# Fitting a minibinder to the strands of a DUF1307 protein

The binder in this post covers a surface made of several strands and their adjoining loops, where valines and an isoleucine sit among threonines and charged side chains. That surface belongs to our target, a DUF1307 domain-containing protein from Bacillaceae.

Target sequence: MRKILMMFCCTLLLFGCSMNSKTESKASQTVAIVAVTSVNTIVYTSKENSDQLKEIEKGFDAKKVQSGQNETPTTDLTLSFINDSGKKVEYNVNYKQNLVTALGGKVYKLDSKTIQSLQEQFMN

The 90-residue starting minibinder: NRKYAVVSVPAKDDPSKRLNLVLQEKGNIYRITLIAVSGGKVDVYTYEVDKKNGEELLRELIKKKAKEDGIDFSDEDIDKMVKEAFSQIN

Folding the sequences together gives this model.
Amino acid sequence: MRKILMMFCCTLLLFGCSMNSKTESKASQTVAIVAVTSVNTIVYTSKENSDQLKEIEKGFDAKKVQSGQNETPTTDLTLSFINDSGKKVEYNVNYKQNLVTALGGKVYKLDSKTIQSLQEQFMN
Amino acid sequence: NRKYAVVSVPAKDDPSKRLNLVLQEKGNIYRITLIAVSGGKVDVYTYEVDKKNGEELLRELIKKKAKEDGIDFSDEDIDKMVKEAFSQIN
């Protein structure tokens, strides 16, 4: 009984992961990324800056939840992903900590290569 | 101490259309970036206006450029967008 239940629970976890992937199918296509600092605003569009937009999006798709974060990181860059209906998903980026904070306060870690690329592109 | 705001507002009658506003405070000016999305297409407009009449000019720019992209806003919607943007700066 316990062995069957454990196999069933593992199977449910695998199906849960697949259902999470199906839930991501609702994600709309990004058509613009807006990078805002205290001194500048830079806009990438899918029409004019497709490669840069896709590179940033790929780096953000690899973000990992940062557990145990009690203090809000400082903001070096506000980065907004704008989808094909015009809705935005906003992140506040901290370069030194490799962290991004979503609206609502959830914190994620990005690869250092992604953060370095953001710094090089947006000059803050 | 944020010196900029990012606000997103849907079109009154068309859920496929939205305006995104970036408002930045830079000394004696506001830098205004409007990002209009309609049917998956994006238009970007950038302005710098004197702070003295900056809020009135911002309202006029939003209404004018949204209308040029076929996005119709009520005066109430524009007022809410502008108030939200200024609340984020302060």

All structures and binding outcomes here are computed rather than measured. Each variant is built on the current lead, the best design so far, and compared with it. Residues belong to the binder unless marked as the target's.

## The binder's central strands

Q: Do Y4E and Q24H reduce predicted affinity?

A: Yes, it seems to fall sharply. In the starting design, Y4 on strand 1 rests against target V36, T37 and S38 and hydrogen-bonds to target T78. Q24 on strand 2 hydrogen-bonds to target T37, N40 and T41. The variant cannot be placed reliably, and either mutation could be responsible.

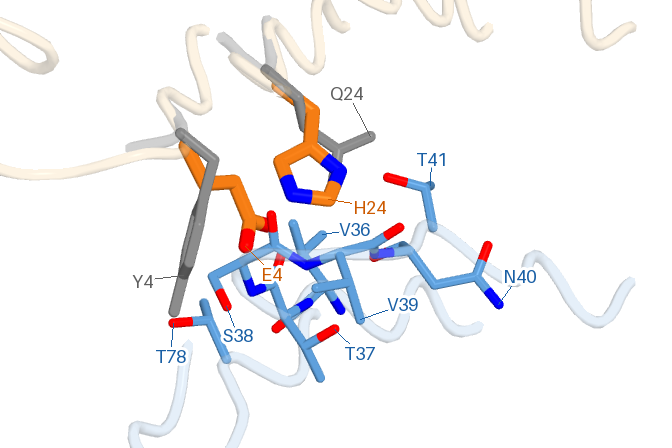
Y4E and Q24H overlaid on the earlier pose near target V36, T41 and T78, with old side chains gray, new ones orange and target residues blue. In every panel, a dashed line is a polar contact in that particular model; the text goes by what most predictions agree on, which may be fewer bonds.

Q: Does N20W help, hurt or make no difference?

A: It hurts predicted binding. On strand 2, N20 touches target I82 and hydrogen-bonds to the backbone of target G86. Tryptophan spreads across target I82, G86, K87 and K88 but gives up that bond, while Y4 and S8 also lose contacts. Those losses may outweigh the added packing here.

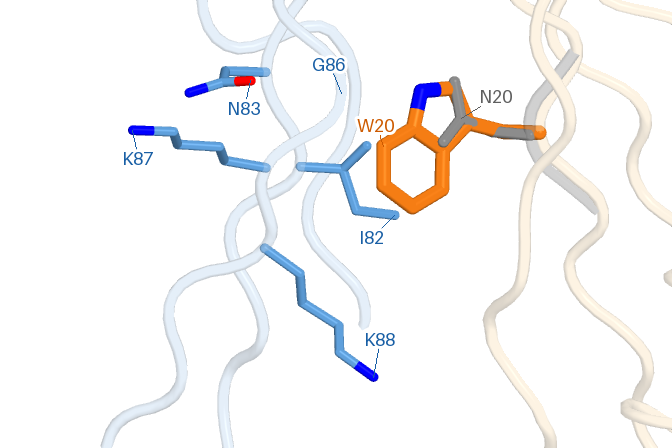
N20W near target I82, G86 and K88, with the old binder overlaid on the new pose.

Q: Is T33I with V37L an upgrade?

A: No, it's a large predicted downgrade. On strand 3, T33 meets target T41, and V37 meets target D84 and G86. The bulkier pair may fit poorly, but there is no dependable pose to check.

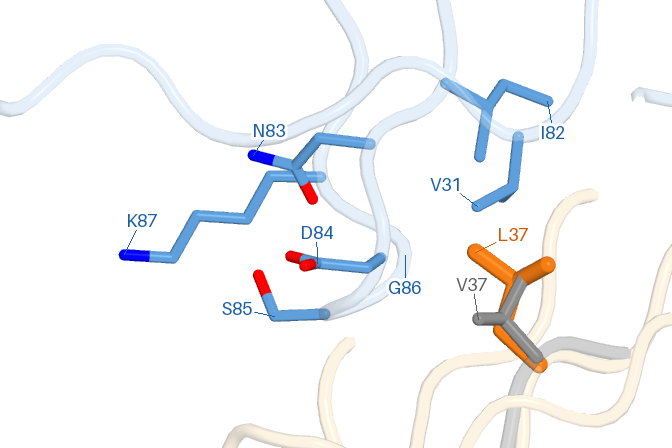
V37L overlaid on the earlier pose near target D84 and G86.

Q: Does Y4F reduce predicted affinity?

A: No, it seems to increase, and this variant becomes the current lead. Removing the hydroxyl ends the hydrogen bond to target T78, but the ring stays against target V36 and T78. Ring packing apparently matters more than that bond.

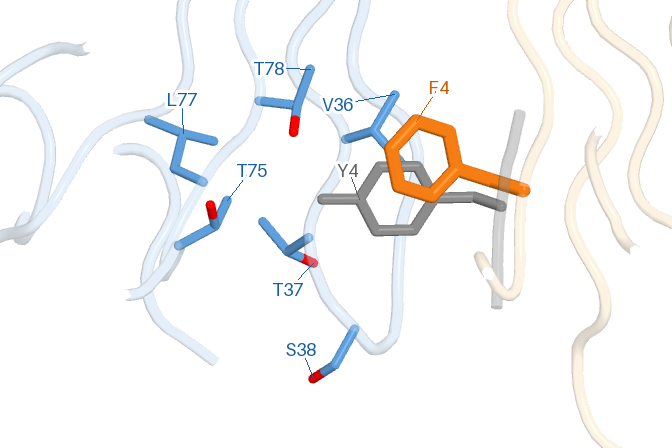
Y4F beside target V36 and T78.

Q: How do S8Y and R18L rate: helpful, harmful or neutral?

A: Very harmful to predicted binding. On strand 1, Y8 keeps serine's contacts with target G86 and K88. On strand 2, L18 gains target I82 but loses arginine's reach to target S85 and K87. N20 also loses its hydrogen bond. The cost cannot be assigned to one mutation.

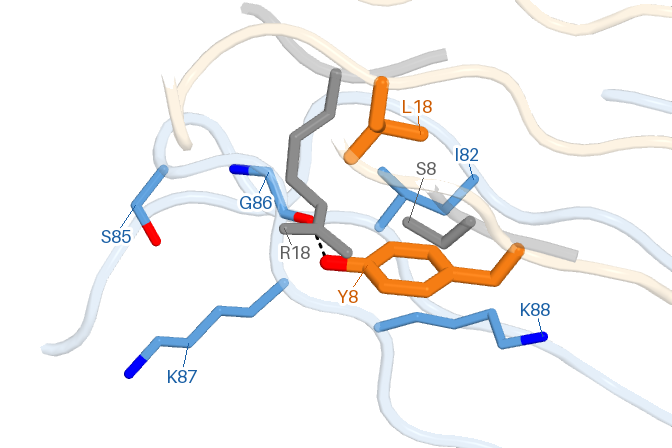
S8Y and R18L near target I82, G86 and K88.

Q: Is F4Y with Q24S an upgrade over the current lead?

A: No, it's a predicted downgrade. The binder shifts, and tyrosine hydrogen-bonds to target S80 and E90. Serine merely touches target T41, probably too short to replace glutamine's hydrogen bonds to target T37, N40 and T41.

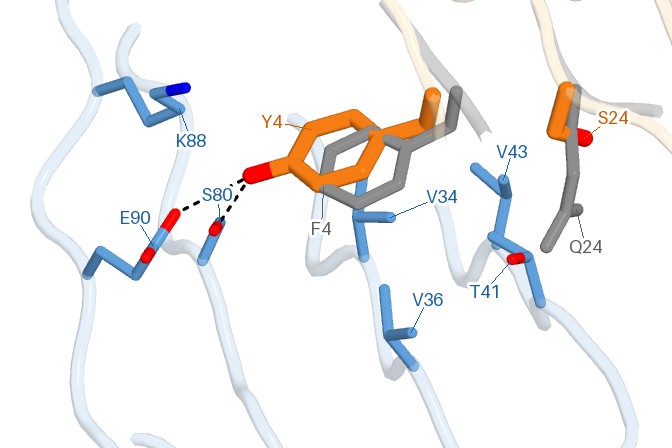
F4Y and Q24S near target T41, S80 and E90, with the old binder overlaid on the new pose.

## The turn at position 40 and the sheet beside it

Q: Does G40K weaken predicted binding?

A: Yes, considerably. This loop glycine makes a backbone-to-backbone hydrogen bond with target D84, whereas lysine finds no lasting partner. V37 also loses touch with target D84. Glycine allows unusual backbone angles, so lysine may reshape the turn.

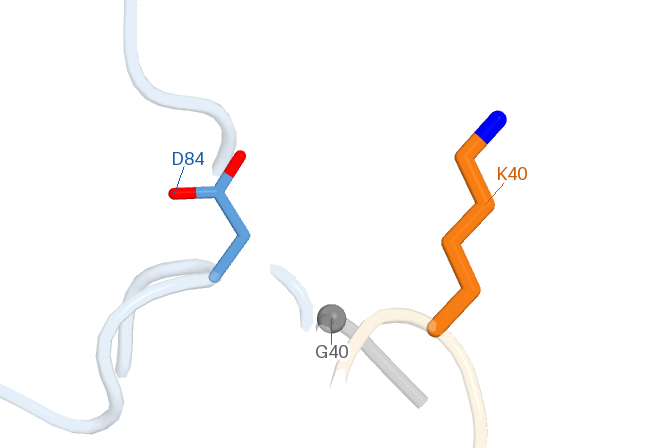
G40K beside target D84.

Q: Do N20I and T33N help, hurt or leave things unchanged?

A: They hurt badly in the prediction, leaving no reliable pose. Isoleucine's side chain cannot reproduce N20's hydrogen bond to target G86. T33 only grazes target T41 and V43, but asparagine generally suits strands less well, so both mutations could contribute.

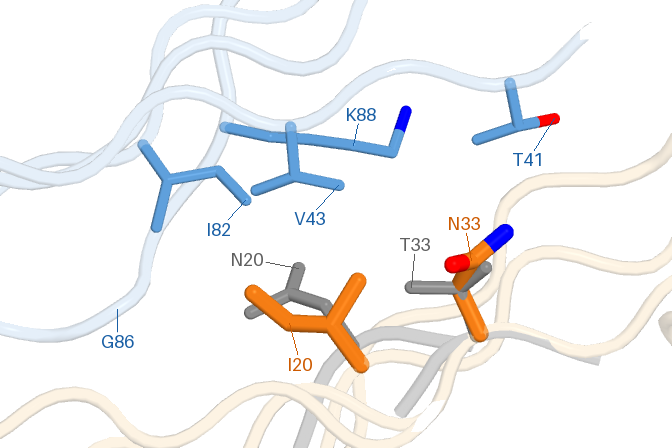
N20I and T33N overlaid on the earlier pose near target T41, I82 and G86.

Q: Is F4I an upgrade?

A: No, it's a steep predicted downgrade, with no trustworthy pose. Isoleucine is still hydrophobic, which suggests that the patch at target V36 and T78 needs the reach or flat face of a ring.

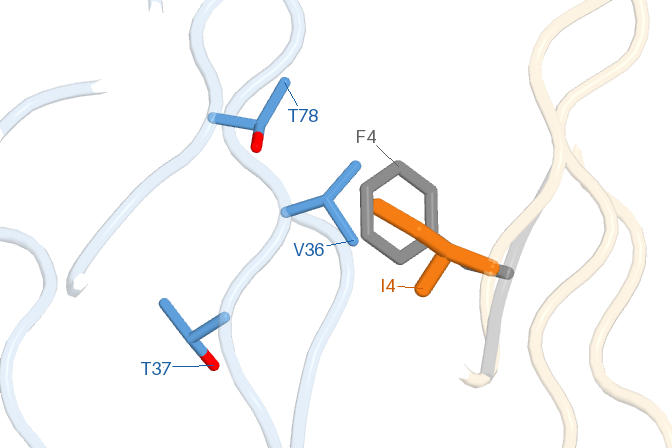
F4I overlaid on the earlier pose near target V36 and T78.

Q: Do V22T and T33Y lower predicted affinity?

A: Yes, it seems to decrease. Both original residues only brush the target. Now T22 on strand 2 lies against target V34, and Y33 covers target T41 and V43. These closer contacts do not explain the decline.

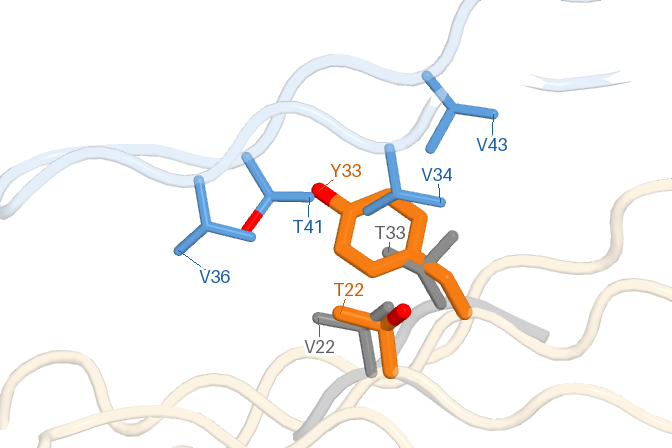
V22T and T33Y near target V34, T41 and V43.

Q: Are R18P and V42I helpful, harmful or neutral?

A: Strongly harmful, the model predicts. The binder shifts, position 18 loses target K87, and position 42 on strand 4 keeps target V31 but loses target T45. Proline lacks a backbone NH and may distort strand 2, though its effect is not isolated.

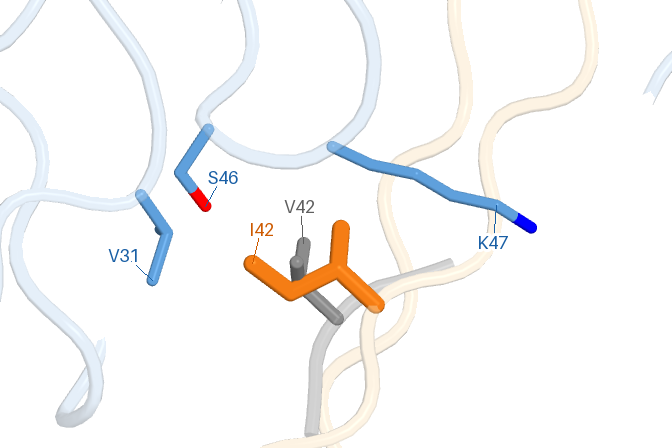
V42I near target V31, S46 and K47, with the old binder overlaid on the new pose.

Q: Is R31K with I35L an upgrade?

A: Yes, it's a predicted upgrade, and both strand 3 mutations carry forward. Lysine keeps arginine's hydrogen bond to target N40 and adds one to the backbone of target T41. Leucine keeps contact with target I82 and also reaches target V34. Either conservative swap could be refining the fit.

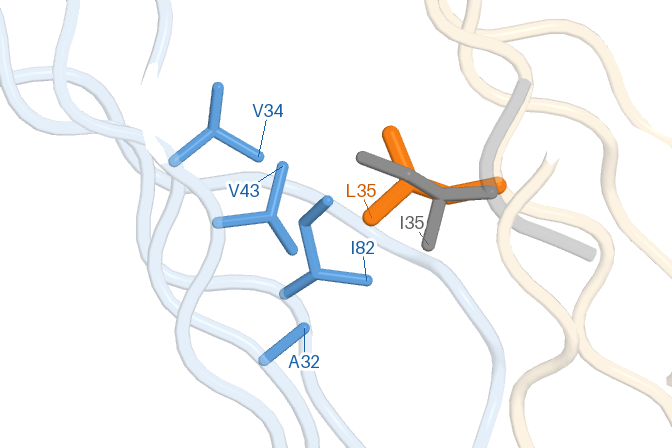
I35L near target V34 and I82.

## Around the rim of the interface

Q: Do R18K and K31N reduce predicted affinity?

A: Yes, it seems to plunge. K18 touches only target G86, losing target S85 and K87, while N31 gives up the hydrogen bonds to target N40 and T41. Both replacements are shorter, so lost reach is a plausible cause.

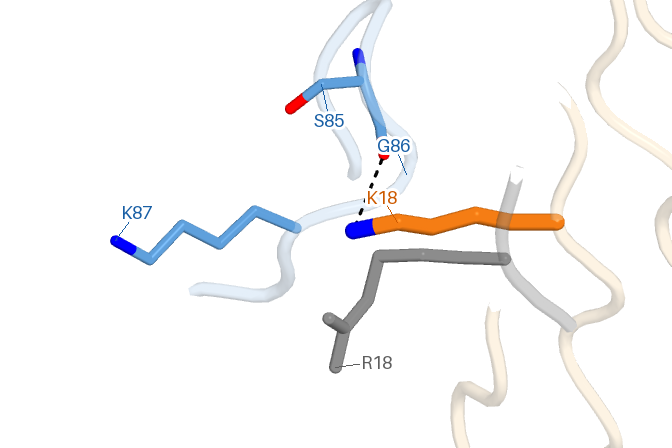
R18K beside target S85, G86 and K87.

Q: Does V6R with V42L help, hurt or change nothing?

A: It hurts predicted binding. On strand 1, position 6 trades contact with target K88 for contact with target T78 and a salt bridge to target E90. L42 retains target V31 and T45. The contacts offer no clear culprit, but a new salt bridge evidently guarantees nothing.

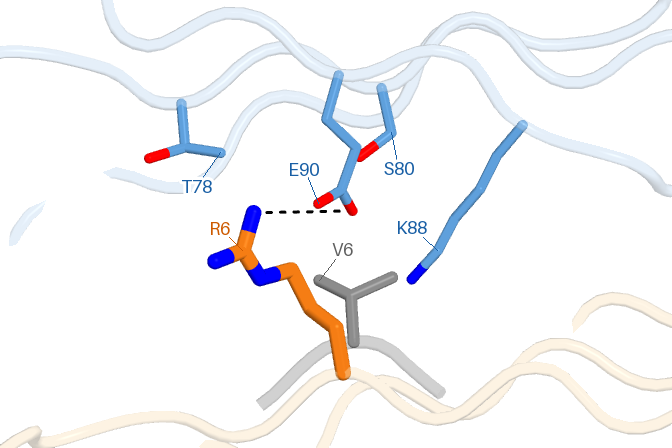
V6R near target T78, K88 and E90.

Q: Is S16D an upgrade?

A: No, it's a predicted sideways move and is not kept. Either residue in this loop only skims target S85, so the added charge probably has little to act on.

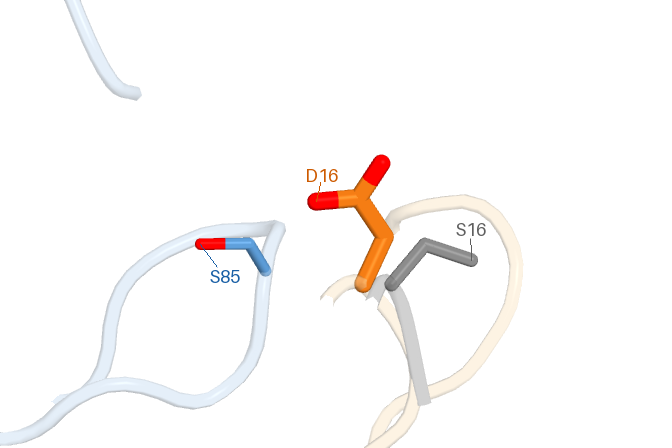
S16D beside target S85.

Q: Does V42M cost predicted affinity?

A: Yes, a great deal, and the pose becomes uncertain. Valine sits against target V31 and T45. Since the variants carrying isoleucine or leucine here also fall behind, this spot may have little room for anything larger.

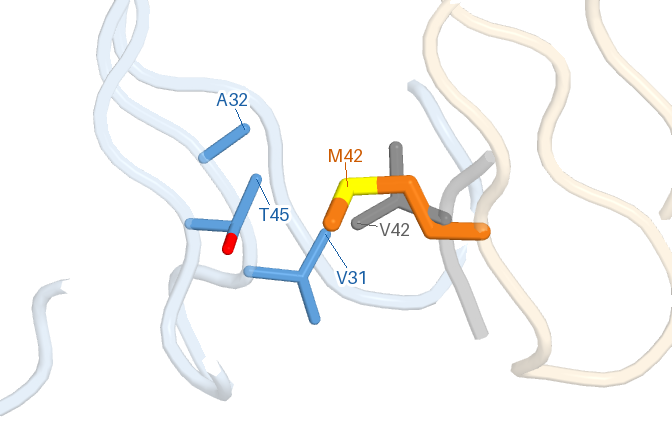
V42M overlaid on the earlier pose near target V31 and T45.

## Strand 2 and the binder's loops

Q: On the current lead, is N20W helpful, harmful or neutral?

A: Helpful for predicted binding, and it is kept. Tryptophan again trades asparagine's hydrogen bond for packing across target I82, G86, K87 and K88. This time V6 gains a backbone hydrogen bond to target K88, although R2 comes near that lysine's like charge. The binder now carries Y4F, R31K and I35L, so the reversal suggests that tryptophan's value depends on its surroundings.

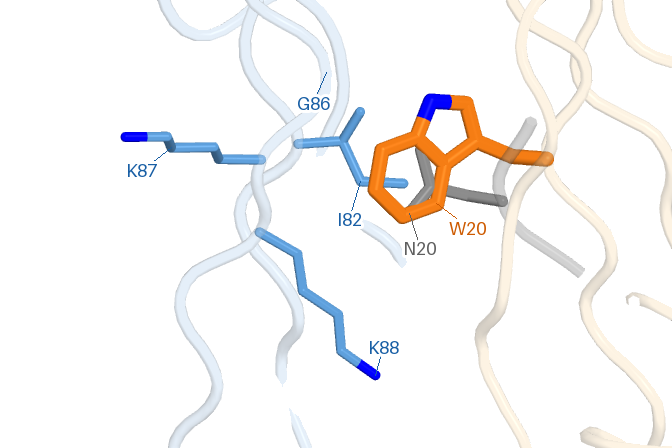
N20W beside target I82, G86, K87 and K88.

Q: Is F73L an upgrade?

A: No, predicted binding holds about steady, and the current lead stays. Neither residue at this loop position makes consistent contact with the target. A new contact between V44 and target V43 brings no evident benefit.

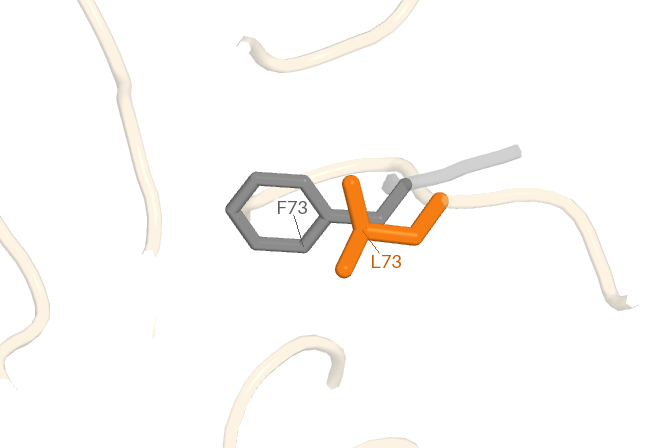
F73L, with no target residue close enough to draw.

Q: Do Q24F and G40N reduce predicted affinity?

A: No, it seems to rise, and both are kept. Phenylalanine exchanges glutamine's hydrogen bonds for packing against target V36, V39, N40 and T41, while K31 gains hydrogen bonds to target T41. Position 40, already without its bond to target D84, only grazes the surface before and after. The contacts point toward F24, but no variant separates the two.

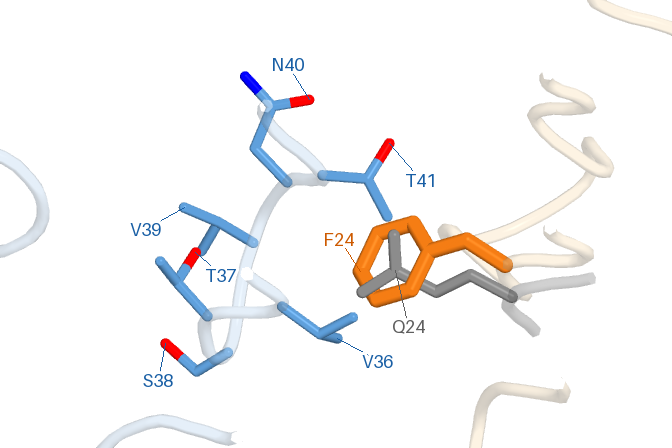
Q24F beside target V36, V39, N40 and T41.

## What this surface wants from a binder

The best design overall combines Y4F, N20W, Q24F, R31K, I35L and G40N. It ranks far above the start for predicted binding, with a confidently modelled interface.

Final sequence: NRKFAVVSVPAKDDPSKRLWLVLFEKGNIYKITLLAVSGNKVDVYTYEVDKKNGEELLRELIKKKAKEDGIDFSDEDIDKMVKEAFSQIN

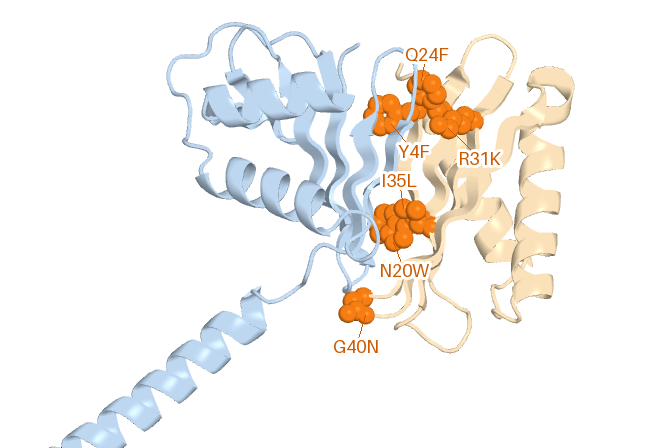
The final complex, with the target pale blue, the binder pale orange and side chains that differ from the start as orange spheres.

The predictions favor aromatic rings at three sites: F4 against target V36 and T78, W20 across target I82 and G86 through K88, and F24 against target V36 and the adjoining loop. Support is clearest for F4, since W20 helps only in the later background and F24 arrives with another mutation.

Around those rings, they favor long, positively charged side chains. K31 hydrogen-bonds to target N40 and T41, R18 rests on target G86, and R2, never varied, pairs with target E90. Compact valines at 6, 22, 37 and 42 complete the interface, with the most direct evidence for V42.

The predictions argue against losing the ring at 4, enlarging 42 or placing lysine at 40. Paired mutations also caution against shortening R18 or K31, or replacing T33. Extra contacts alone do not ensure better predicted binding, so each side chain is best judged alongside its neighbors.